The target, a PD-(D/E)XK nuclease superfamily protein from Herpetosiphon: MSRNTTSGQILESLVEPVLTKNGYVFSAQPIVGQSISGGKHKLDVLITSIATPTMFIPLSLKWQEVSGSAQEKVPFEVIKLIHLVRNNPQLYPYALIVLGGEGWSSIKEFYLKNSLSTYIVDSHLVKIISLDAFITLANRKQI

The starting nanobody, numbered sequentially along its chain: QVQLQESGGGLVQPGGSLRLSCAASGTIVSKKIMGWYRQAPGKERELVASIFENGKTKYAESVEGRFTISRDNVKNTLYLQMNSLKPEDTAMYYCRDVLGSSWGQGTQVTVSS

Modelled complex:
């Protein structure tokens, strides 16, 4: 038996239930405008801030069970989310990228240490965290 | 093309009530995060109430317990029931897809003795 897990399955089976359990209100797969590349910018989840219930936290899940292209897509996702947050600062205080799955190289640690901040202007607006860290923050109501 | 038309504003005494309406076309209000915003003179627009696709609502602290957002999915219409109105609620009120890009004309609410 082989386990195939997609980001959509993890969103439905883990991320959304953890948010619900902890009293977060969220919208799944909302279109938040136009992306840098044209076309619609669809997020994985948009989470209501508990501290400021009129603001929202964009969330993107990057899931990789085996080595693949998700690792290379993280910097562009950061840029897309910076664009979203910068253009709507009253709505979004910051955005999250959540990394999960077993297929990451040492580049996962590079991302989790906020190392993109030395290469990308305003990367502090996008926080890159592990799935375990996301679950911990949600359980503590600290998203 | 999305069109949102606000109505129901007016002049009211403190402690009074108003019900705002927002008729929508070109979007389905039950499939969006819809919100009411207000803007007082010299201030930035602020979101005061939102209703999510699943019907859950959130409110700014300043209006919690006094304002109620709702929708009629058949009429594709958003509402804001405003009770116990205070002079500081005086503002132009706008409905909007929270994630959208356009603003309508709004409806004026004035609370004055």
């Amino acid at each position: 038996m082989s386990r195939n897990t997609t980001s959509g399955q993890i969103l439905e089976s883990l991320v959304e239930p953890v948010l619900t359990k902890n009293g977060y209100v969220f919208s799944a797969q909302p279109i938040v405008g136009q992306s840098i590349s044209g076309g619609k910018h669809k997020l994985d989840v948009l989470i209501t801030s508990i501290a400021t219930p009129t603001m929202f936290i964009p969330l993107s899940l990057k899931w990789q069970e085996v080595s693949g292209s998700a690792q290379e897509k993280v910097p562009f996702e950061v840029i897309k989310l910076i664009h979203l947050v910068r253009n709507n600062p009253q709505l979004y205080p910051y955005a999250l990228i959540v990394l999960g799955g077993e297929g990451w190289s040492s580049i996962k640690e590079f991302y989790l240490k906020n190392s993109l901040s030395t290469y990308i202007v305003d990367s502090h607006l996008v926080k890159i965290i592990s799935l375990d860290a996301f679950i911990t923050l949600a359980n503590r109501k600290q998203i | 093309q999305v069109q949102l038309q606000e109505s129901g504003g007016g002049l009211v005494q403190p402690g009074g009530s108003l019900r705002l309406s927002c008729a929508a076309s070109g979007t389905i209000v039950s499939k969006k995060i819809m919100g009411w915003y207000r803007q007082a003179p010299g201030k930035e627009r602020e979101l005061v109430a939102s209703i999510f696709e699943n019907g859950k609502t959130k409110y700014a602290e300043s209006v919690e317990g006094r304002f109620t957002i709702s929708r009629d999915n058949v009429k594709n219409t958003l509402y804001l029931q405003m009770n116990s109105l205070k002079p500081e609620d005086t503002a132009m009120y706008y409905c909007r897809d929270v994630l959208g890009s356009s603003w309508g004309q709004g409806t004026q609410v004035t609370v004055s003795s």

The site is a largely nonpolar patch on the target, formed by strand residues including Val25, Phe26, Ser27, Val32, Leu46, Thr48 and Phe56, with loops around Pro30, Pro53 and Leu91. The nanobody meets it mainly through CDR2 and CDR3. Every structure and binding outcome here is a computer prediction, not a measurement. Each step makes replacements in the best design so far, called the template, and is compared with it.

What does V29I + E53D + K58N do? In the binder, Val29 of CDR1 has no steady contact, while in CDR2 Glu53 hydrogen-bonds to the target's Ser27 and Lys58 rests against its Val25, Thr48 and Pro53. The modelled interface deteriorates, and no reliable pose emerges. The shorter aspartate may not reach Ser27, though any of the three replacements could be responsible.

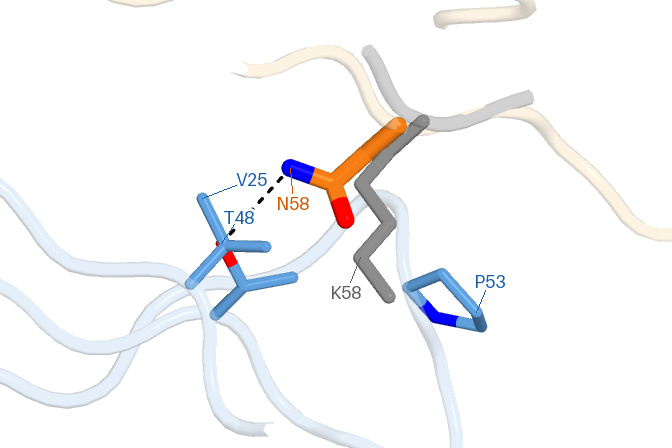
K58N near the target's Val25, Thr48 and Pro53, with the old side chain gray, the new one orange and target residues blue. Throughout, dashed lines are the polar contacts of just the one model drawn; the text goes by what most predictions agree on, which may be fewer bonds.

How does F52L fare, given that the binder's Phe52 in CDR2 covers the target's Val25, Phe26 and Phe56? Predicted affinity decreases sharply. The binding position becomes uncertain, perhaps because, with these neighbors, the smaller leucine leaves space unfilled.

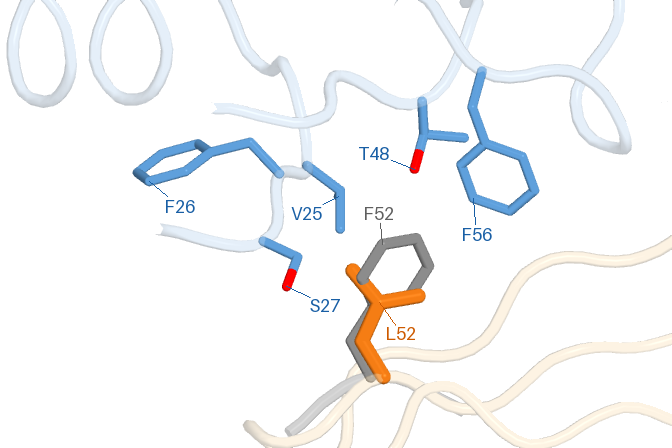
F52L with the target's Val25, Phe26, Ser27, Thr48 and Phe56.

What about F52M + K58S + V98F? Alongside the two CDR2 positions already met, this changes Val98 in CDR3, which touches the target's Phe56 and Leu91. The calculation strongly disfavors the set and settles on no pose. Losing one ring at 52 and crowding in another at 98 are both plausible causes.

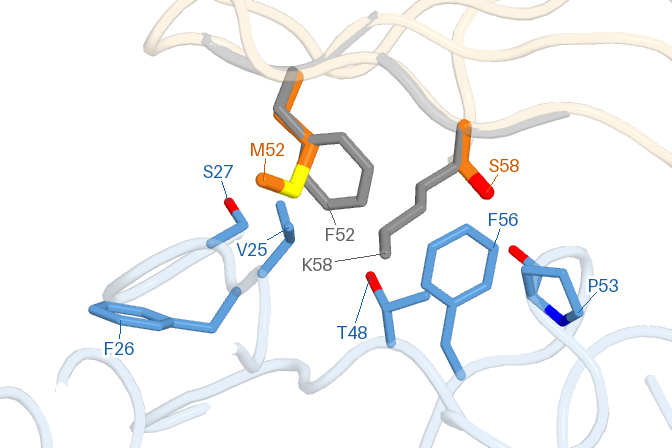
F52M + K58S, laid onto the template's pose, near the target's Val25, Thr48, Pro53 and Phe56.

What follows from E53T + V98W, which replaces the binder's partner for Ser27 and its valine against Phe56 and Leu91? The pair is predicted to weaken binding greatly. No dependable contacts can be read, but threonine may be too short or tryptophan too bulky.

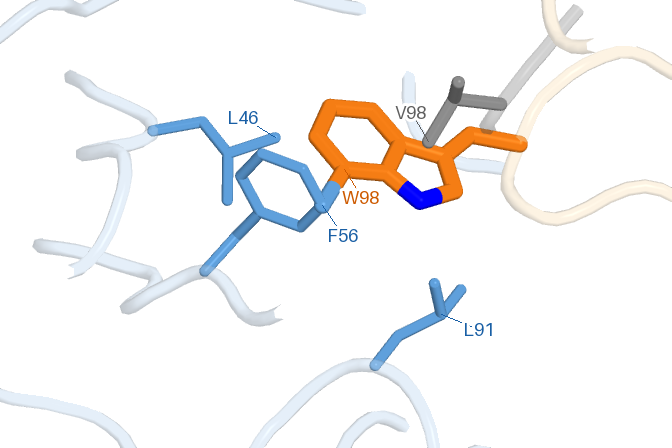
V98W with the target's Leu46, Phe56 and Leu91.

How does the interface respond to L99F, where the CDR3 leucine lies against the target's Pro30, Val32 and Leu46? The modelled interface deteriorates badly, leaving the nanobody's placement unresolved. The rigid ring may not fit as this template sits on the target.

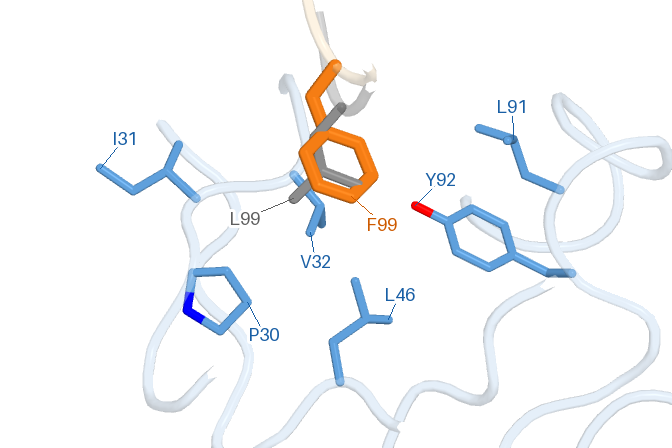
L99F amid the target's Pro30, Val32, Leu46 and Leu91.

What happens with K58S + Y59F in CDR2? Lys58 lies along the target's Val25, Thr48 and Pro53, while Tyr59 only grazes Pro53. Predicted affinity increases, and this becomes the template. Ser58 hydrogen-bonds to the backbone of Pro53, and Phe59 remains marginal, brushing Pro53 and Thr54. A short hydroxyl side chain plausibly suits that loop, although neither replacement is tested alone.

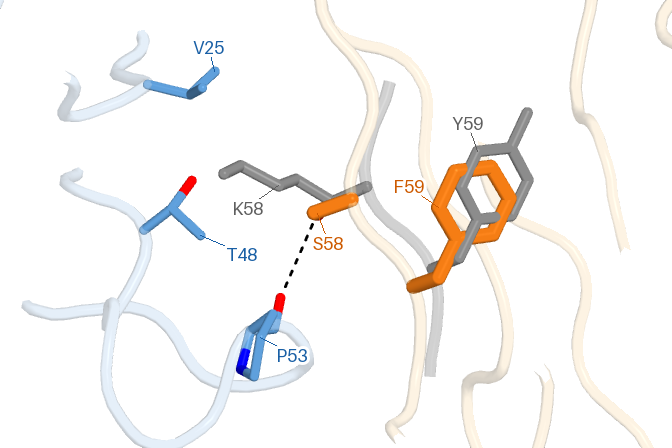
K58S + Y59F near the target's Val25, Thr48 and Pro53.

What comes of S50V + F52L + L99F? In the template, Ser50 of CDR2 hardly reaches the target's Phe56, Phe52 covers Val25, Phe26, Ser27 and Phe56, and Leu99 meets Val32 and Leu46. The calculation strongly favors the trio, which is carried forward.

Val50 now presses on the target's Phe56, Leu52 keeps Val25 and Phe26, and Phe99 adds Leu91 to its partners. The binder's Asn54 gains a hydrogen bond to the Phe26 backbone, while its Ile33 leaves Ser27 and its Leu47 and Val98 leave Phe56. F52L and L99F were each disfavored alone in the starting design, so context matters. Valine may take over the Phe56 contact that leucine gives up, letting the nanobody settle differently, but no single replacement can be credited.

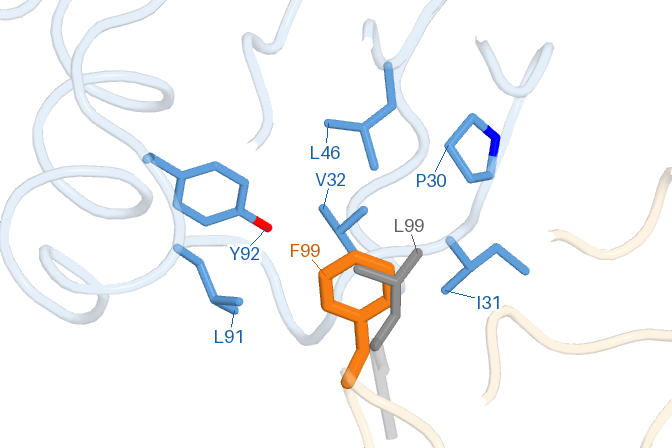
L99F with the target's Pro30, Val32, Leu46 and Leu91.

Where does S58N + F59W + F99Q lead? Ser58 bonds to the target's Pro53 backbone, Phe59 skims Pro53 and Thr54, and Phe99 nestles against Val32, Leu46 and Leu91. Predicted affinity decreases steeply, with no trustworthy pose. Polar glutamine seems a poor match for three aliphatic partners, though the other replacements may contribute.

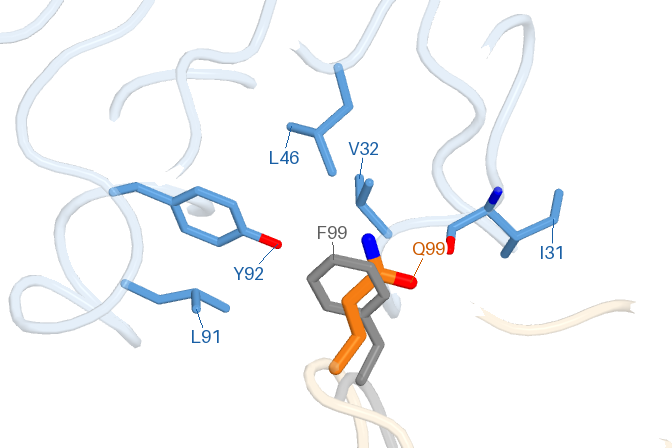
F99Q among the target's Val32, Leu46 and Leu91.

What is the effect of L52I + F59L, when Leu52 touches the target's Val25 and Phe26 and Phe59 sits at the rim by Pro53 and Thr54? The modelled interface deteriorates markedly. Both new residues keep the same partners and the binder's Ile33 regains Ser27, but Asn54 loses its bond to the target's Phe26. Isoleucine's branch near the backbone may nudge CDR2 out of position.

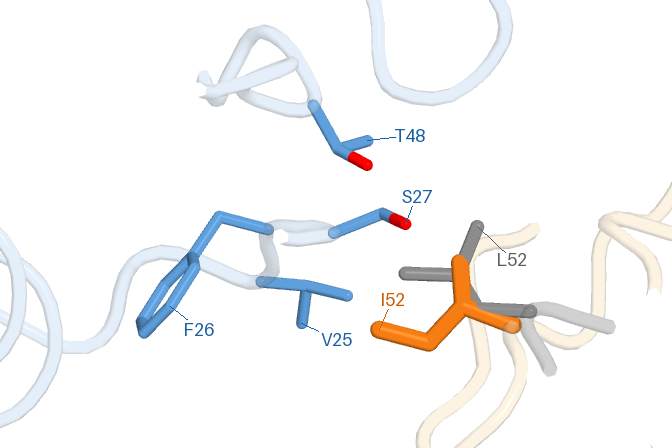
L52I beside the target's Val25, Phe26, Ser27 and Thr48.

How does S58D + V98L turn out? Ser58 touches and hydrogen-bonds to the target's Pro53, and Val98 now contacts Leu91. The pair is heavily disfavored by the calculation. With no settled pose, the contacts cannot say which replacement is responsible.

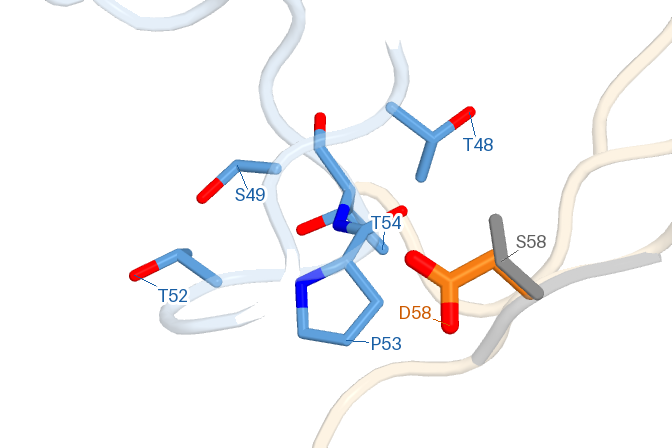
S58D from this pair, laid onto the template's pose, near the target's Thr48, Pro53 and Thr54.

And S58D alone, changing only the serine bonded to the target's Pro53? It is predicted to weaken binding severely, again without a clear pose. Aspartate cannot ordinarily donate a hydrogen bond, and its charge would likely face a backbone carbonyl oxygen. This could account for the previous step, leaving the effect of V98L unknown.

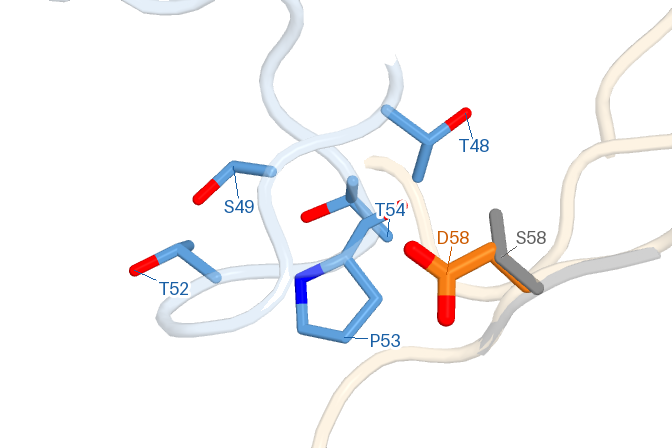
S58D alone, laid onto the template's pose, by the target's Thr48, Pro53 and Thr54.

What does V98I do to the CDR3 position touching the target's Leu91? The modelled interface improves, and Ile98 joins the template. It contacts the target's Phe56 instead, suggesting that one extra carbon reaches the ring without demanding much room.

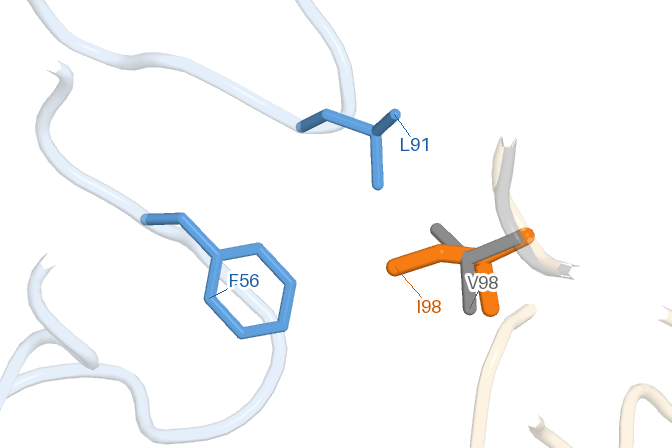
V98I with the target's Phe56 and Leu91.

How does K56R compare, given that Lys56 in CDR2 leans on the target's Val25? Predicted affinity decreases. Arginine keeps both the positive charge and the Val25 contact, so the contacts do not explain the difference.

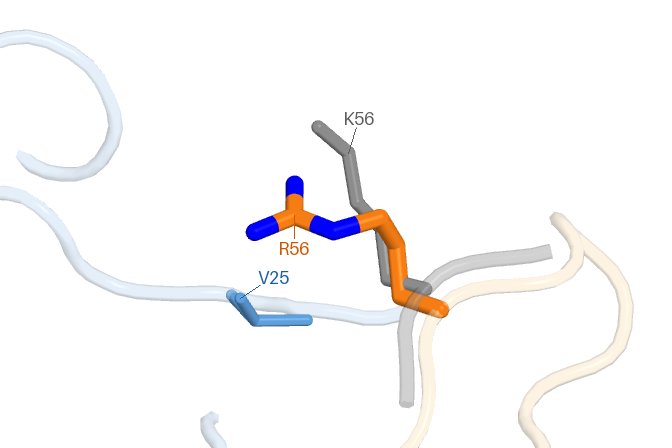
K56R beside the target's Val25.

What results from V50F + L52F, with Val50 on the target's Phe56 and Leu52 on its Val25 and Phe26? The calculation strongly disfavors it. Phe50 adds Thr48 and Phe52 adds Phe56, but the binder's Asn54 loses its backbone bond and Ser58 no longer nestles against Pro53. The two rings may prop CDR2 away from the target.

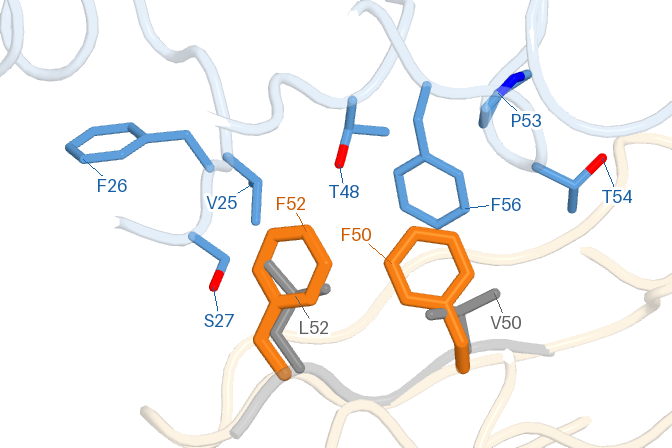
V50F + L52F with the target's Val25, Phe26, Thr48, Pro53 and Phe56.

What about N54R + I98W, replacing the CDR2 asparagine bonded to the target's Phe26 backbone and the isoleucine on its Phe56? The modelled interface deteriorates greatly, and no convincing pose remains. Arginine may be too long to keep the bond, and tryptophan may crowd position 98, where every aromatic residue tried has come in a disfavored set.

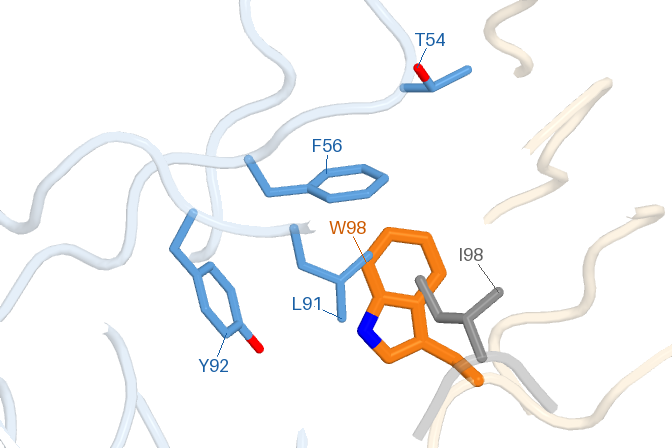
I98W, laid onto the template's pose, near the target's Thr54, Phe56, Leu91 and Tyr92.

How does L52F + F99V fare? Leu52 meets the target's Val25 and Phe26, and Phe99 spans Val32, Leu46 and Leu91. Predicted affinity decreases substantially. Phe52 adds Ser27 and Phe56, and the binder's Ile33 and Leu47 regain Ser27 and Phe56, respectively. However, Val99 reaches only Val32, and Asn54 and Ser58 both lose their backbone bonds. The added contacts apparently cannot offset those losses.

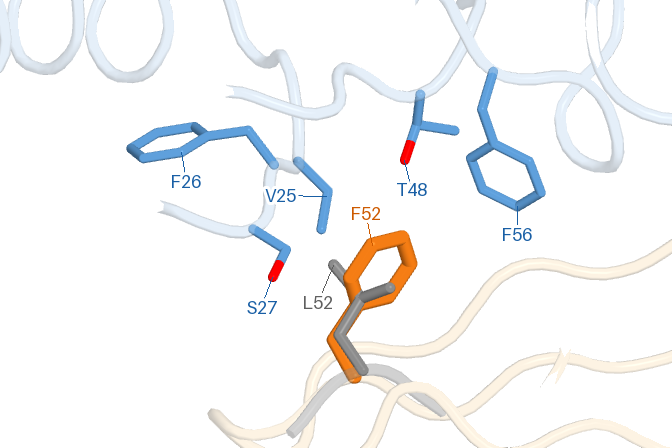
L52F with the target's Val25, Phe26, Ser27, Thr48 and Phe56.

What does V50L + E53K + S58R bring, when the old residues engage the target's Phe56, Ser27 and Pro53, respectively? The set is predicted to weaken binding considerably, and its pose is undetermined. Larger side chains at 50 and 58 may crowd the interface, and the charge reversal at 53 may cost the Ser27 bond.

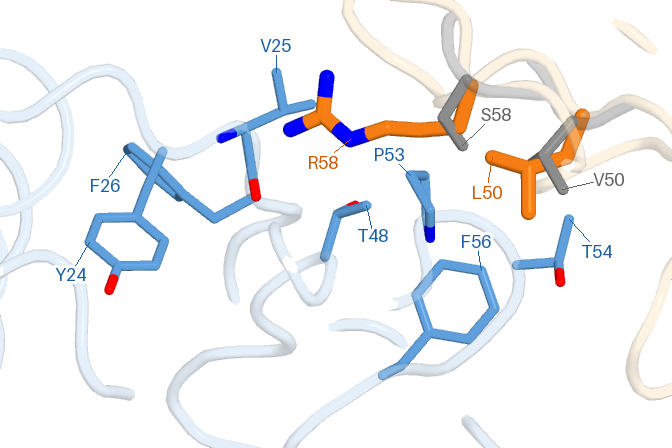
V50L + S58R, laid onto the template's pose, near the target's Val25, Thr48, Pro53 and Phe56.

The best design overall carries S50V + F52L + K58S + Y59F + V98I + L99F and is strongly favored over the start, with a confidently modelled interface: QVQLQESGGGLVQPGGSLRLSCAASGTIVSKKIMGWYRQAPGKERELVAVILENGKTSFAESVEGRFTISRDNVKNTLYLQMNSLKPEDTAMYYCRDIFGSSWGQGTQVTVSS

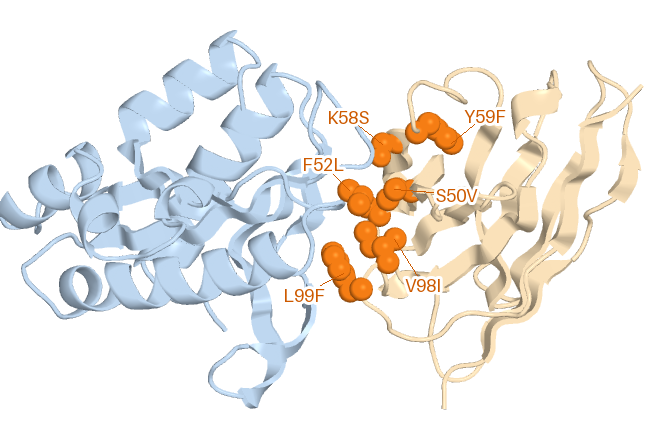
The whole final complex, with the target pale blue, the binder pale orange and side chains that differ from the start as orange spheres.

For this target, the predictions favor closely fitted nonpolar side chains supported by hydrogen bonds. The binder's Val50 and Ile98 share the target's Phe56, Leu52 covers Val25 and Phe26, and Phe99 spans Val32, Leu46 and Leu91. Val50, Leu52 and Phe99 are favored as a set and are best kept together. Lys56 rests on the target's Val25, and framework Leu47 on its Thr54. The preferred polar anchors are Glu53 for the target's Ser27, Asn54 for its Phe26 backbone and a small donor, Ser58, for its Pro53 backbone.

The calculations argue against aspartate at binder position 58 and arginine at 56. Less directly, since these came in combinations, they discourage aromatic bulk at 50 or 98 and small or polar residues at 99. Extra packing is disfavored wherever it comes with the loss of the bond from Asn54 to the target's backbone.